# Side-chain swaps in a minibinder against an H-NS protein

The target is an H-NS histone family protein from Burkholderiaceae.

Target sequence: MTTYKELLARKQALDAEIEQARKEEADAALATIRETIAAFGFTPDDVFGTRRKSRTAQNITPRFRHPETGETWGGRGPRPRWLKGKDPEQFRVGS

Starting minibinder: GPSPKQEVKNAFESAIAETDELIDGIEKNARSGSKRAKLKEVKKIWATFKKSMQKTIAEIEAEMAQ

Structure prediction before any mutation:
């Protein structure tokens, strides 16, 4: 005979599986659209323009963008005020 | 902290916002007719995914209201 506690644990596990499946659906859609963007030949410059400072191969550092204002930072030079005291990886473009 | 449903809803909303920003950036910076035509196809594909994601968000909201 299945106990009440065992039934509750099964319900909780199923609920977690449903939420994980929803998250996986979002991740799959994002992967598909990013793959489509790349397959059509769009580059980071097409998304953000040519604002990065010219450097040789060393200037392939990912860029960062403020999610509300759209301000960008190339990852070099002085940090902008909106990144001051924050981890810039939270704002990396093309995540 | 936020419930698992709220966390998933937030993830969907963030994914939509990020993708809309990516497409908006391409639209503002695309300079050739070839790239604009390609962007039109990307927007069509994204519109389909966006509708599905918005439907899931609405389902989660309804579940949380119960």
């Amino acid at each position: 005979m299945t106990t009440y506690k065992e039934l509750l644990a099964r319900k909780q596990a199923l609920d977690a599986e449903i939420e994980q499946a929803r998250k996986e659906e979002a991740d799959a859609a994002l992967a598909t659209i990013r793959e489509t963007i790349a397959a059509f030949g769009f580059t980071p410059d097409d998304v953000f323009g040519t604002r990065r400072k010219s450097r040789t191969a060393q200037n392939i550092t990912p860029r960062f963008r403020h999610p509300e204002t759209g301000e960008t930072w190339g990852g070099r030079g002085p940090r902008p005020r909106w990144l001051k005291g924050k981890d810039p990886e939270q704002f990396r473009v093309g995540s | 902290g936020p419930s698992p449903k709220q966390e998933v809803k937030n993830a969907f909303e963030s994914a939509i916002a990020e993708t809309d920003e990516l497409i908006d950036g391409i639209e503002k910076n695309a300079r050739s007719g070839s790239k604009r035509a390609k962007l039109k196809e990307v927007k069509k594909i994204w519109a389909t995914f966006k509708k599905s994601m918005q439907k899931t968000i609405a389902e989660i909201e309804a579940e949380m209201a119960q």

Nothing here was tested at the bench: all structures and effects on binding are a model's predictions.

## 1. I26→K

What happens when lysine replaces isoleucine in the binder's first helix?

Prediction: Binding is expected to be weaker than for the starting design, which remains the reference, the best design so far. I26 rests against target F42 and V47, whereas the mutant has no reliable placement on the target. A charged side chain probably suits this nonpolar patch poorly.

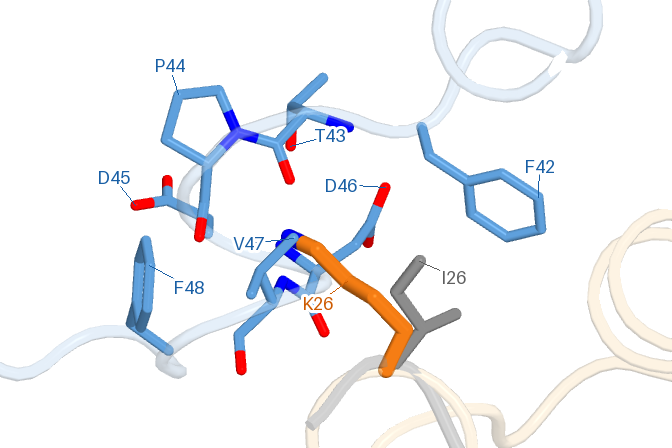
I26→K laid onto the earlier pose near target F42, D46 and V47, with the old side chain gray, the new one orange and target residues blue. The close-ups each come from a single predicted structure, whose polar contacts are dashed; a bond that most other predictions lack is treated as absent in the text.

## 2. K5→R

Can arginine stand in for lysine early in helix 1?

Prediction: The swap is predicted to impair binding. Binder K5 forms a salt bridge with target E19, close to the like charge of target R22. The mutant's pose is uncertain, so contacts cannot explain the result, but keeping the positive charge is not enough.

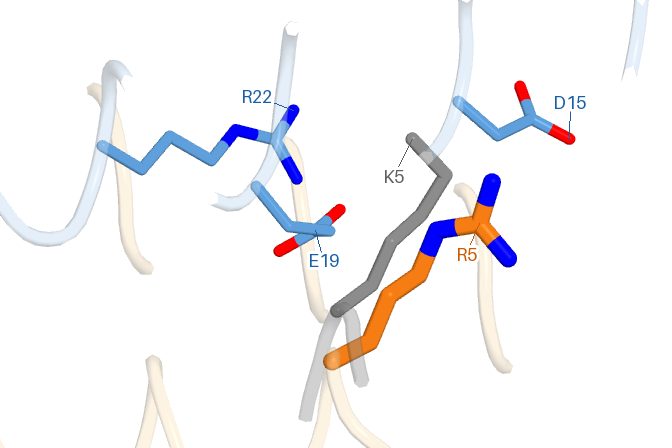
K5→R with target D15, E19 and R22.

## 3. I26→V

How does valine fare at binder position 26?

Prediction: This mutant underperforms in silico. The model cannot place it with confidence. Valine is nonpolar and branched like isoleucine but one carbon shorter, which suggests that reaching target F42 and V47 takes length as well as hydrophobicity.

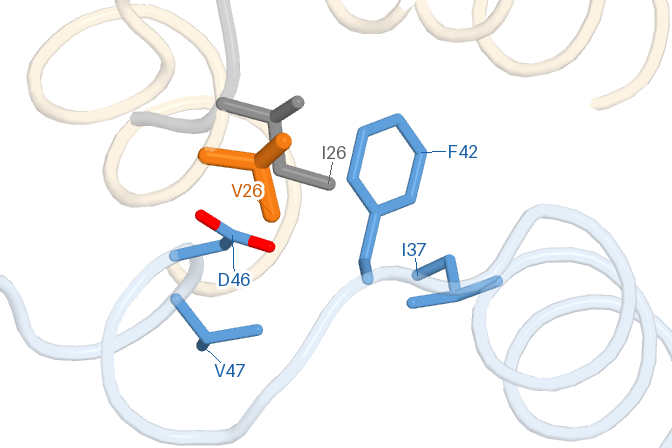
I26→V with target I37, F42, D46 and V47.

## 4. G25→N

What follows from replacing a glycine in helix 1 with asparagine?

Prediction: Predicted binding is about the same, and the reference keeps glycine. G25 only grazes target D46 and V47. N25 settles against V47, and binder I26 gains contact with target I37, but these additions bring no clear advantage.

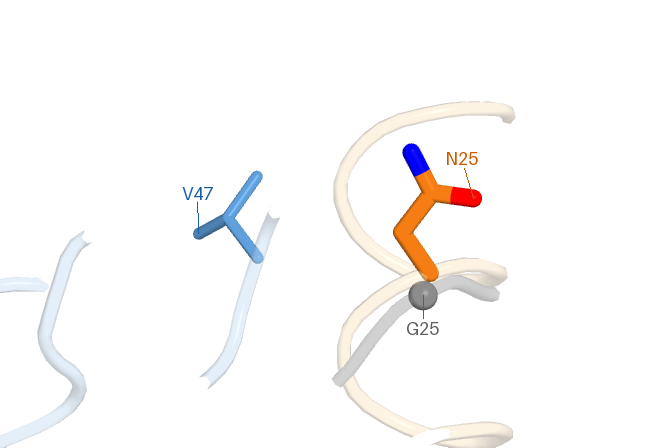
G25→N beside target V47.

## 5. E63→Q

What does removing a negative charge near the end of helix 2 do?

Prediction: It is expected to reduce affinity. Binder E63 forms a salt bridge with target R22 while lying near the negative target E19. The mutant has no dependable pose, but the attraction to R22 may matter more than any repulsion from E19.

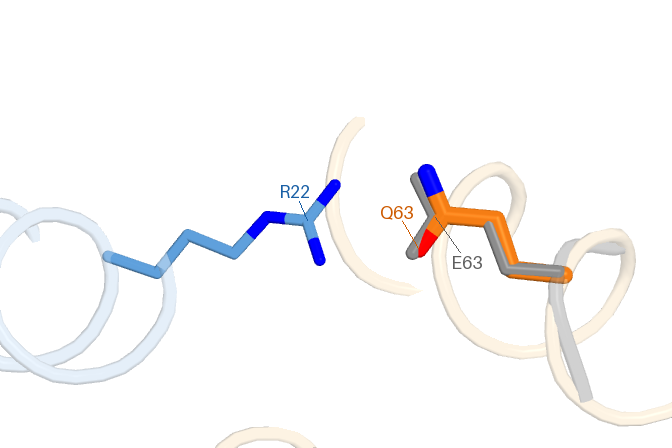
E63→Q laid onto the earlier pose, beside target R22.

## 6. F49→M

How does methionine compare with phenylalanine in the middle of helix 2?

Prediction: Predicted binding is far stronger, and this mutant becomes the reference. F49 contacts target A29 and T32; M49 keeps both and adds I33. Elsewhere, binder V8, E18 and L22 gain packing against target K23, L30 and R34, respectively, while binder M53 loses target A26. A flexible nonpolar chain may fit the target helix better than a rigid ring, letting both binder helices settle.

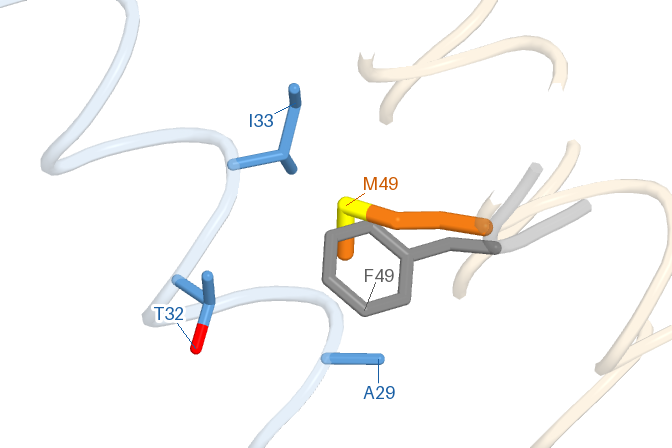
F49→M with target A29, T32 and I33.

## 7. N29→D

What if an asparagine late in helix 1 becomes aspartate?

Prediction: The swap is predicted to diminish binding. Binder N29 touches target D46 and G49 and hydrogen-bonds to the backbone of V47, whereas D29 merely brushes D46. Binder E18, L22 and I26 also lose packing contacts. Aspartate's side chain cannot donate a hydrogen bond, and its charge probably repels D46.

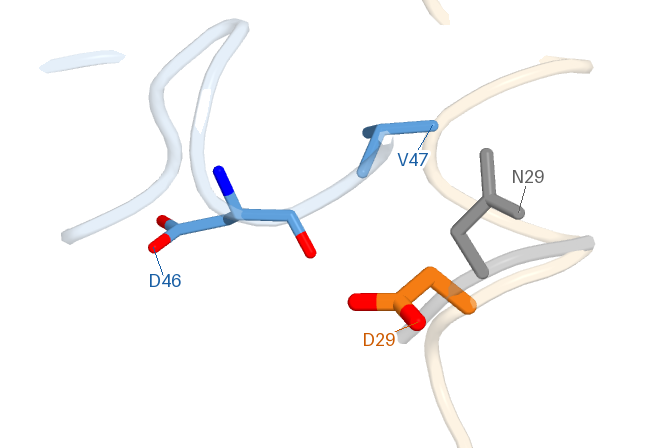
N29→D near target D46 and V47, with the old binder laid onto the new pose.

## 8. E63→Q

How does glutamine at position 63 behave now that the binder carries M49?

Prediction: Once again, the mutant underperforms in silico. Q63 makes a hydrogen bond to target R22 in place of the salt bridge. Binder E7 gains a salt bridge with target K23, binder K5 is no longer close to R22's charge, and binder A30 loses target D46. A neutral partner for R22 appears less useful than a charged one.

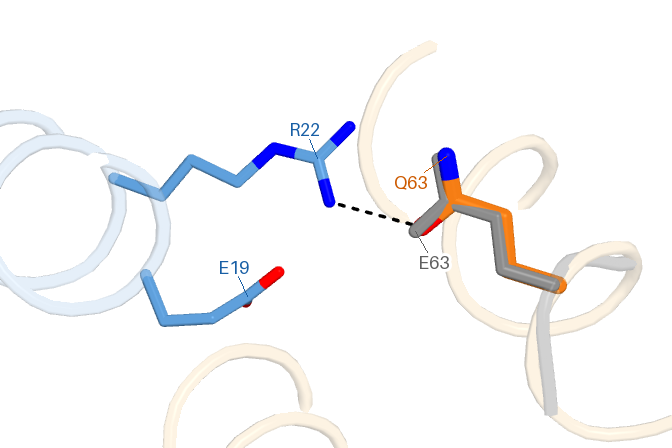
E63→Q with target E19 and R22.

## 9. K35→S

What is the effect of trading lysine for serine at the start of helix 2?

Prediction: Affinity is expected to fall sharply. Binder K35 lies against target F42 and D46 and forms a salt bridge with D46; serine offers only a hydrogen bond to D46. Binder V42 gains target I37, but binder E18 and L22 lose their packing against target L30 and R34. Lysine probably contributes through both its charge and its long hydrocarbon stem.

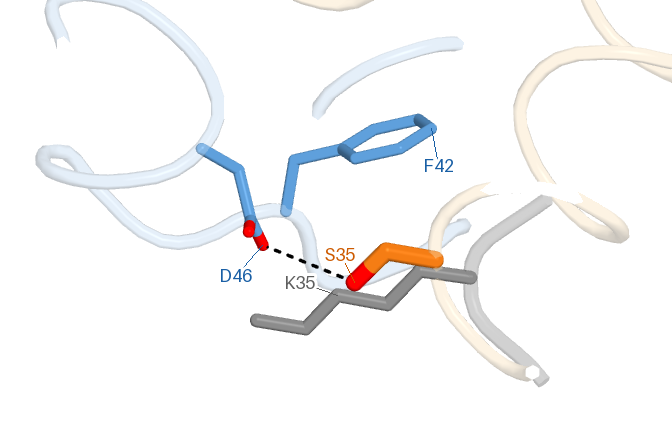
K35→S with target F42 and D46.

## 10. V8→Y

How does the binder respond to tyrosine in place of valine early in helix 1?

Prediction: The swap is predicted to impair binding severely. V8 sits among target E19, R22 and K23, and no trustworthy pose emerges with tyrosine. The aromatic ring may be too large for the space between the helices.

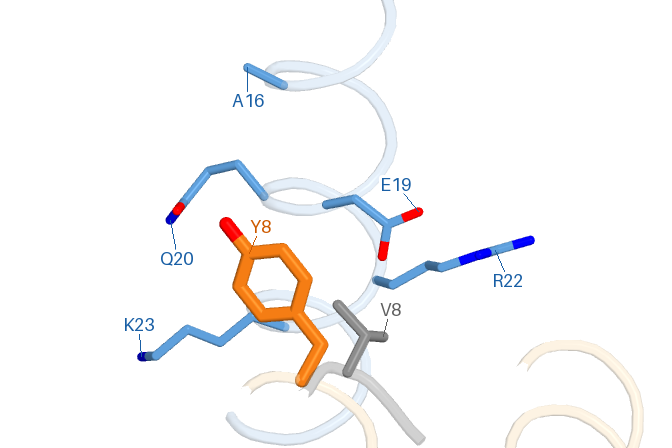
V8→Y with target A16, E19, Q20, R22 and K23.

## 11. V42→L

What happens when a valine in helix 2 becomes leucine?

Prediction: Leucine is predicted to boost binding, and it joins M49 in the reference. V42 contacts only target F40, while L42 reaches target T36, I37, F40 and F42. The extra carbon seems to carry the side chain further into this largely hydrophobic patch.

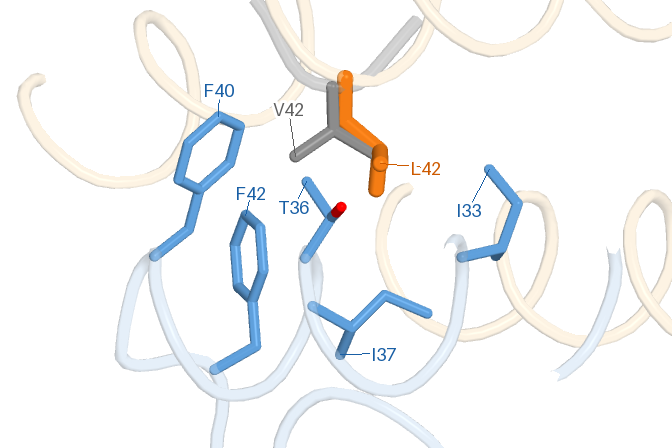
V42→L with target I33, T36, I37, F40 and F42.

## 12. K38→H

How does histidine compare with lysine at position 38 in helix 2?

Prediction: Predicted binding is weaker. Both side chains lie against target F40 and F42. H38 adds a hydrogen bond to the backbone of F40, and binder T56 gains contact with target R22, so the contacts do not account for the decline.

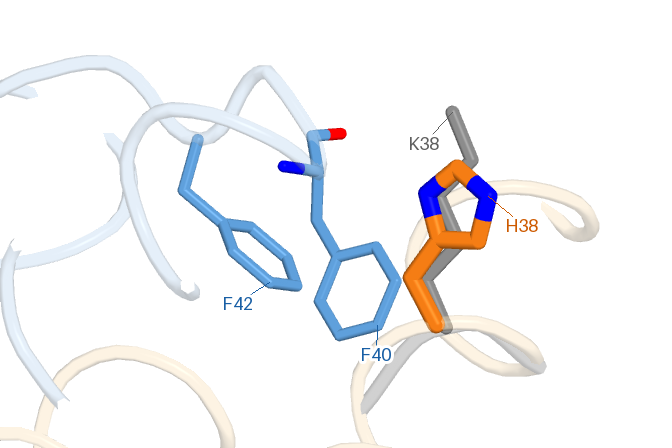
K38→H near target F40 and F42, with the old binder laid onto the new pose.

## 13. E18→A

What if a glutamate midway along helix 1 is trimmed to alanine?

Prediction: This swap is expected to reduce affinity. Binder E18 leans on target L30 and forms a salt bridge with target R34, while A18 keeps no consistent contact. Alanine presumably lacks both the reach and the charge this spot calls for.

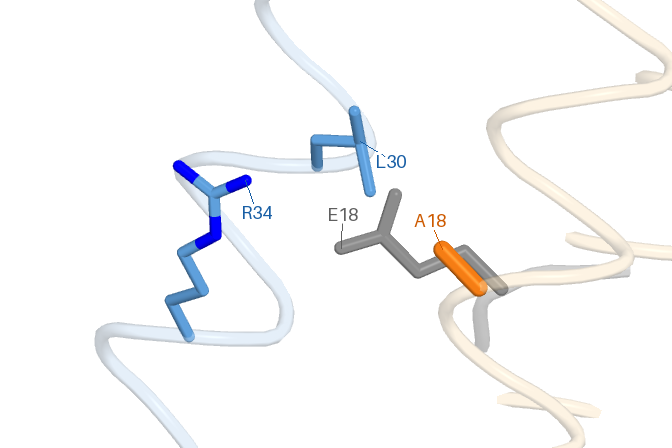
E18→A with target L30 and R34.

## 14. A11→M

What does methionine do in place of alanine at position 11 in helix 1?

Prediction: The mutant roughly matches the reference in silico and is not carried forward. A11 scarcely reaches target K23 and A26, whereas M11 rests on both. Binder E7 gains a salt bridge with K23, but binder K5 loses its packing against target E19. The gains and the loss may cancel.

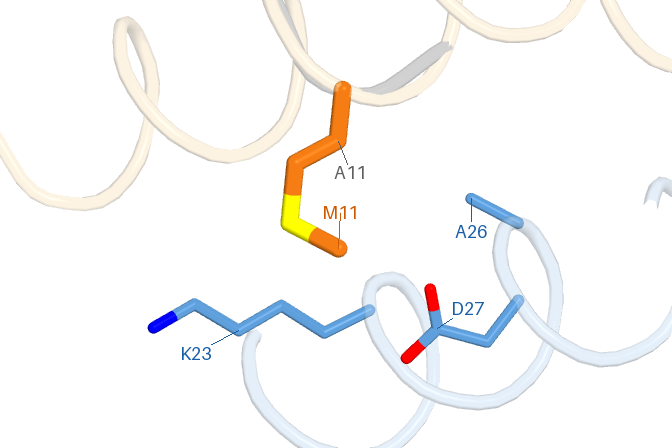
A11→M near target K23, A26 and D27, with the old binder laid onto the new pose.

## 15. G25→F

How does phenylalanine fare at position 25 in helix 1?

Prediction: Predicted binding is much weaker. Like glycine, F25 only skims target D46 and V47, adding a glancing contact with target R52. Binder N29 loses its hydrogen bond to the V47 backbone and its contact with target G49, and binder E18 loses target L30. Since asparagine is tolerated here, the ring's greater bulk may be what unsettles the interface.

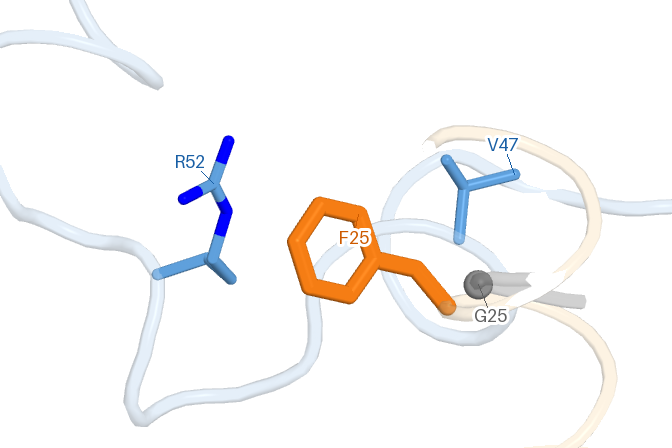
G25→F with target V47 and R52.

## 16. E41→Q

What follows from replacing glutamate with glutamine at position 41 in helix 2?

Prediction: Expected affinity is essentially unchanged, and the reference keeps E41. Either residue lies against target F40, so this contact probably depends on their similar shape more than on charge.

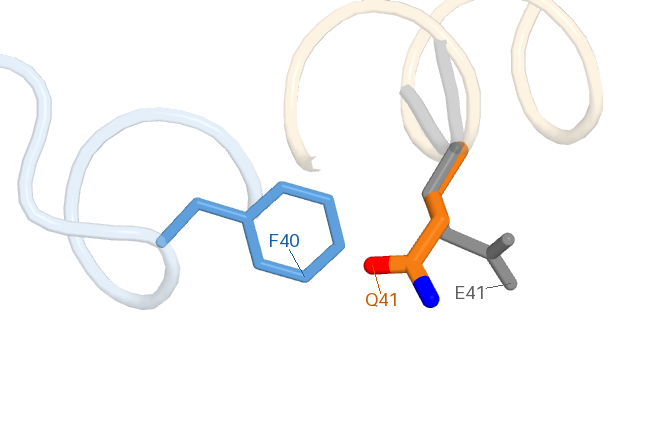
E41→Q beside target F40.

## 17. V8→A

What if the valine at position 8 in helix 1 is trimmed to alanine?

Prediction: The mutant outperforms the reference in silico and replaces it. V8 touches target E19, R22 and K23; A8 keeps only R22, while binder A11 now meets K23. Taken with the tyrosine result, this suggests that a small side chain lets helix 1 sit more snugly against the target.

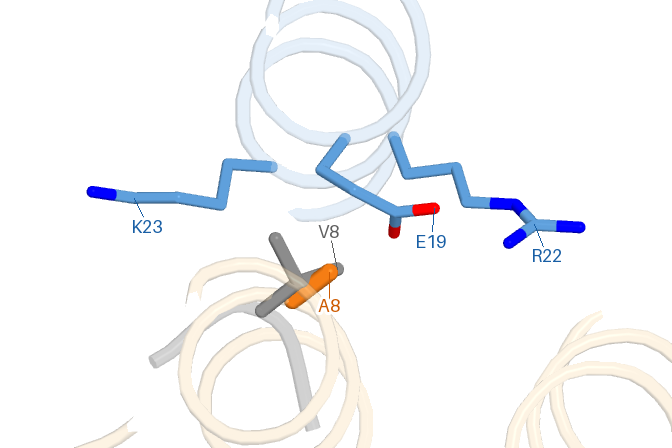
V8→A with target E19, R22 and K23.

## The resulting design

The best design of the series combines F49→M, V42→L and V8→A. Its predicted binding is far stronger than that of the starting design, and its interface is modelled with confidence.

Final sequence: GPSPKQEAKNAFESAIAETDELIDGIEKNARSGSKRAKLKELKKIWATMKKSMQKTIAEIEAEMAQ

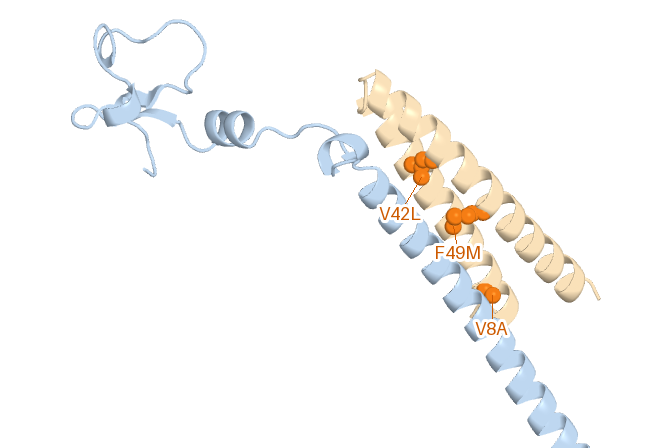
The whole final complex, with the target pale blue, the binder pale orange and the side chains that differ from the start as orange spheres.

## What this target wants from a binder

The predictions favor a well-fitted nonpolar core. Binder position 49 prefers flexible methionine to phenylalanine against target A29, T32 and I33. Binder L42 and I26 cover the patch formed by target I37, F40, F42 and V47, and the shorter valine does less well at both positions. At binder position 8, facing target R22, small alanine is favored.

Around this core, the predictions favor complementary charges: binder K35 with target D46, binder E18 with target R34, binder E63 with target R22, and binder K5 with target E19. They also favor asparagine at binder position 29, where it hydrogen-bonds to the backbone of target V47, and lysine over histidine at binder position 38.

The largest predicted penalties come from tyrosine at binder position 8, phenylalanine at 25 and serine at 35. Also best avoided are lysine at 26, aspartate at 29, arginine at 5 and loss of the acidic side chain at 18 or 63. The swaps A11→M, G25→N and E41→Q are tolerated without predicted benefit, even though the first two add contacts. How well a side chain fits appears to matter more than how many target residues it touches.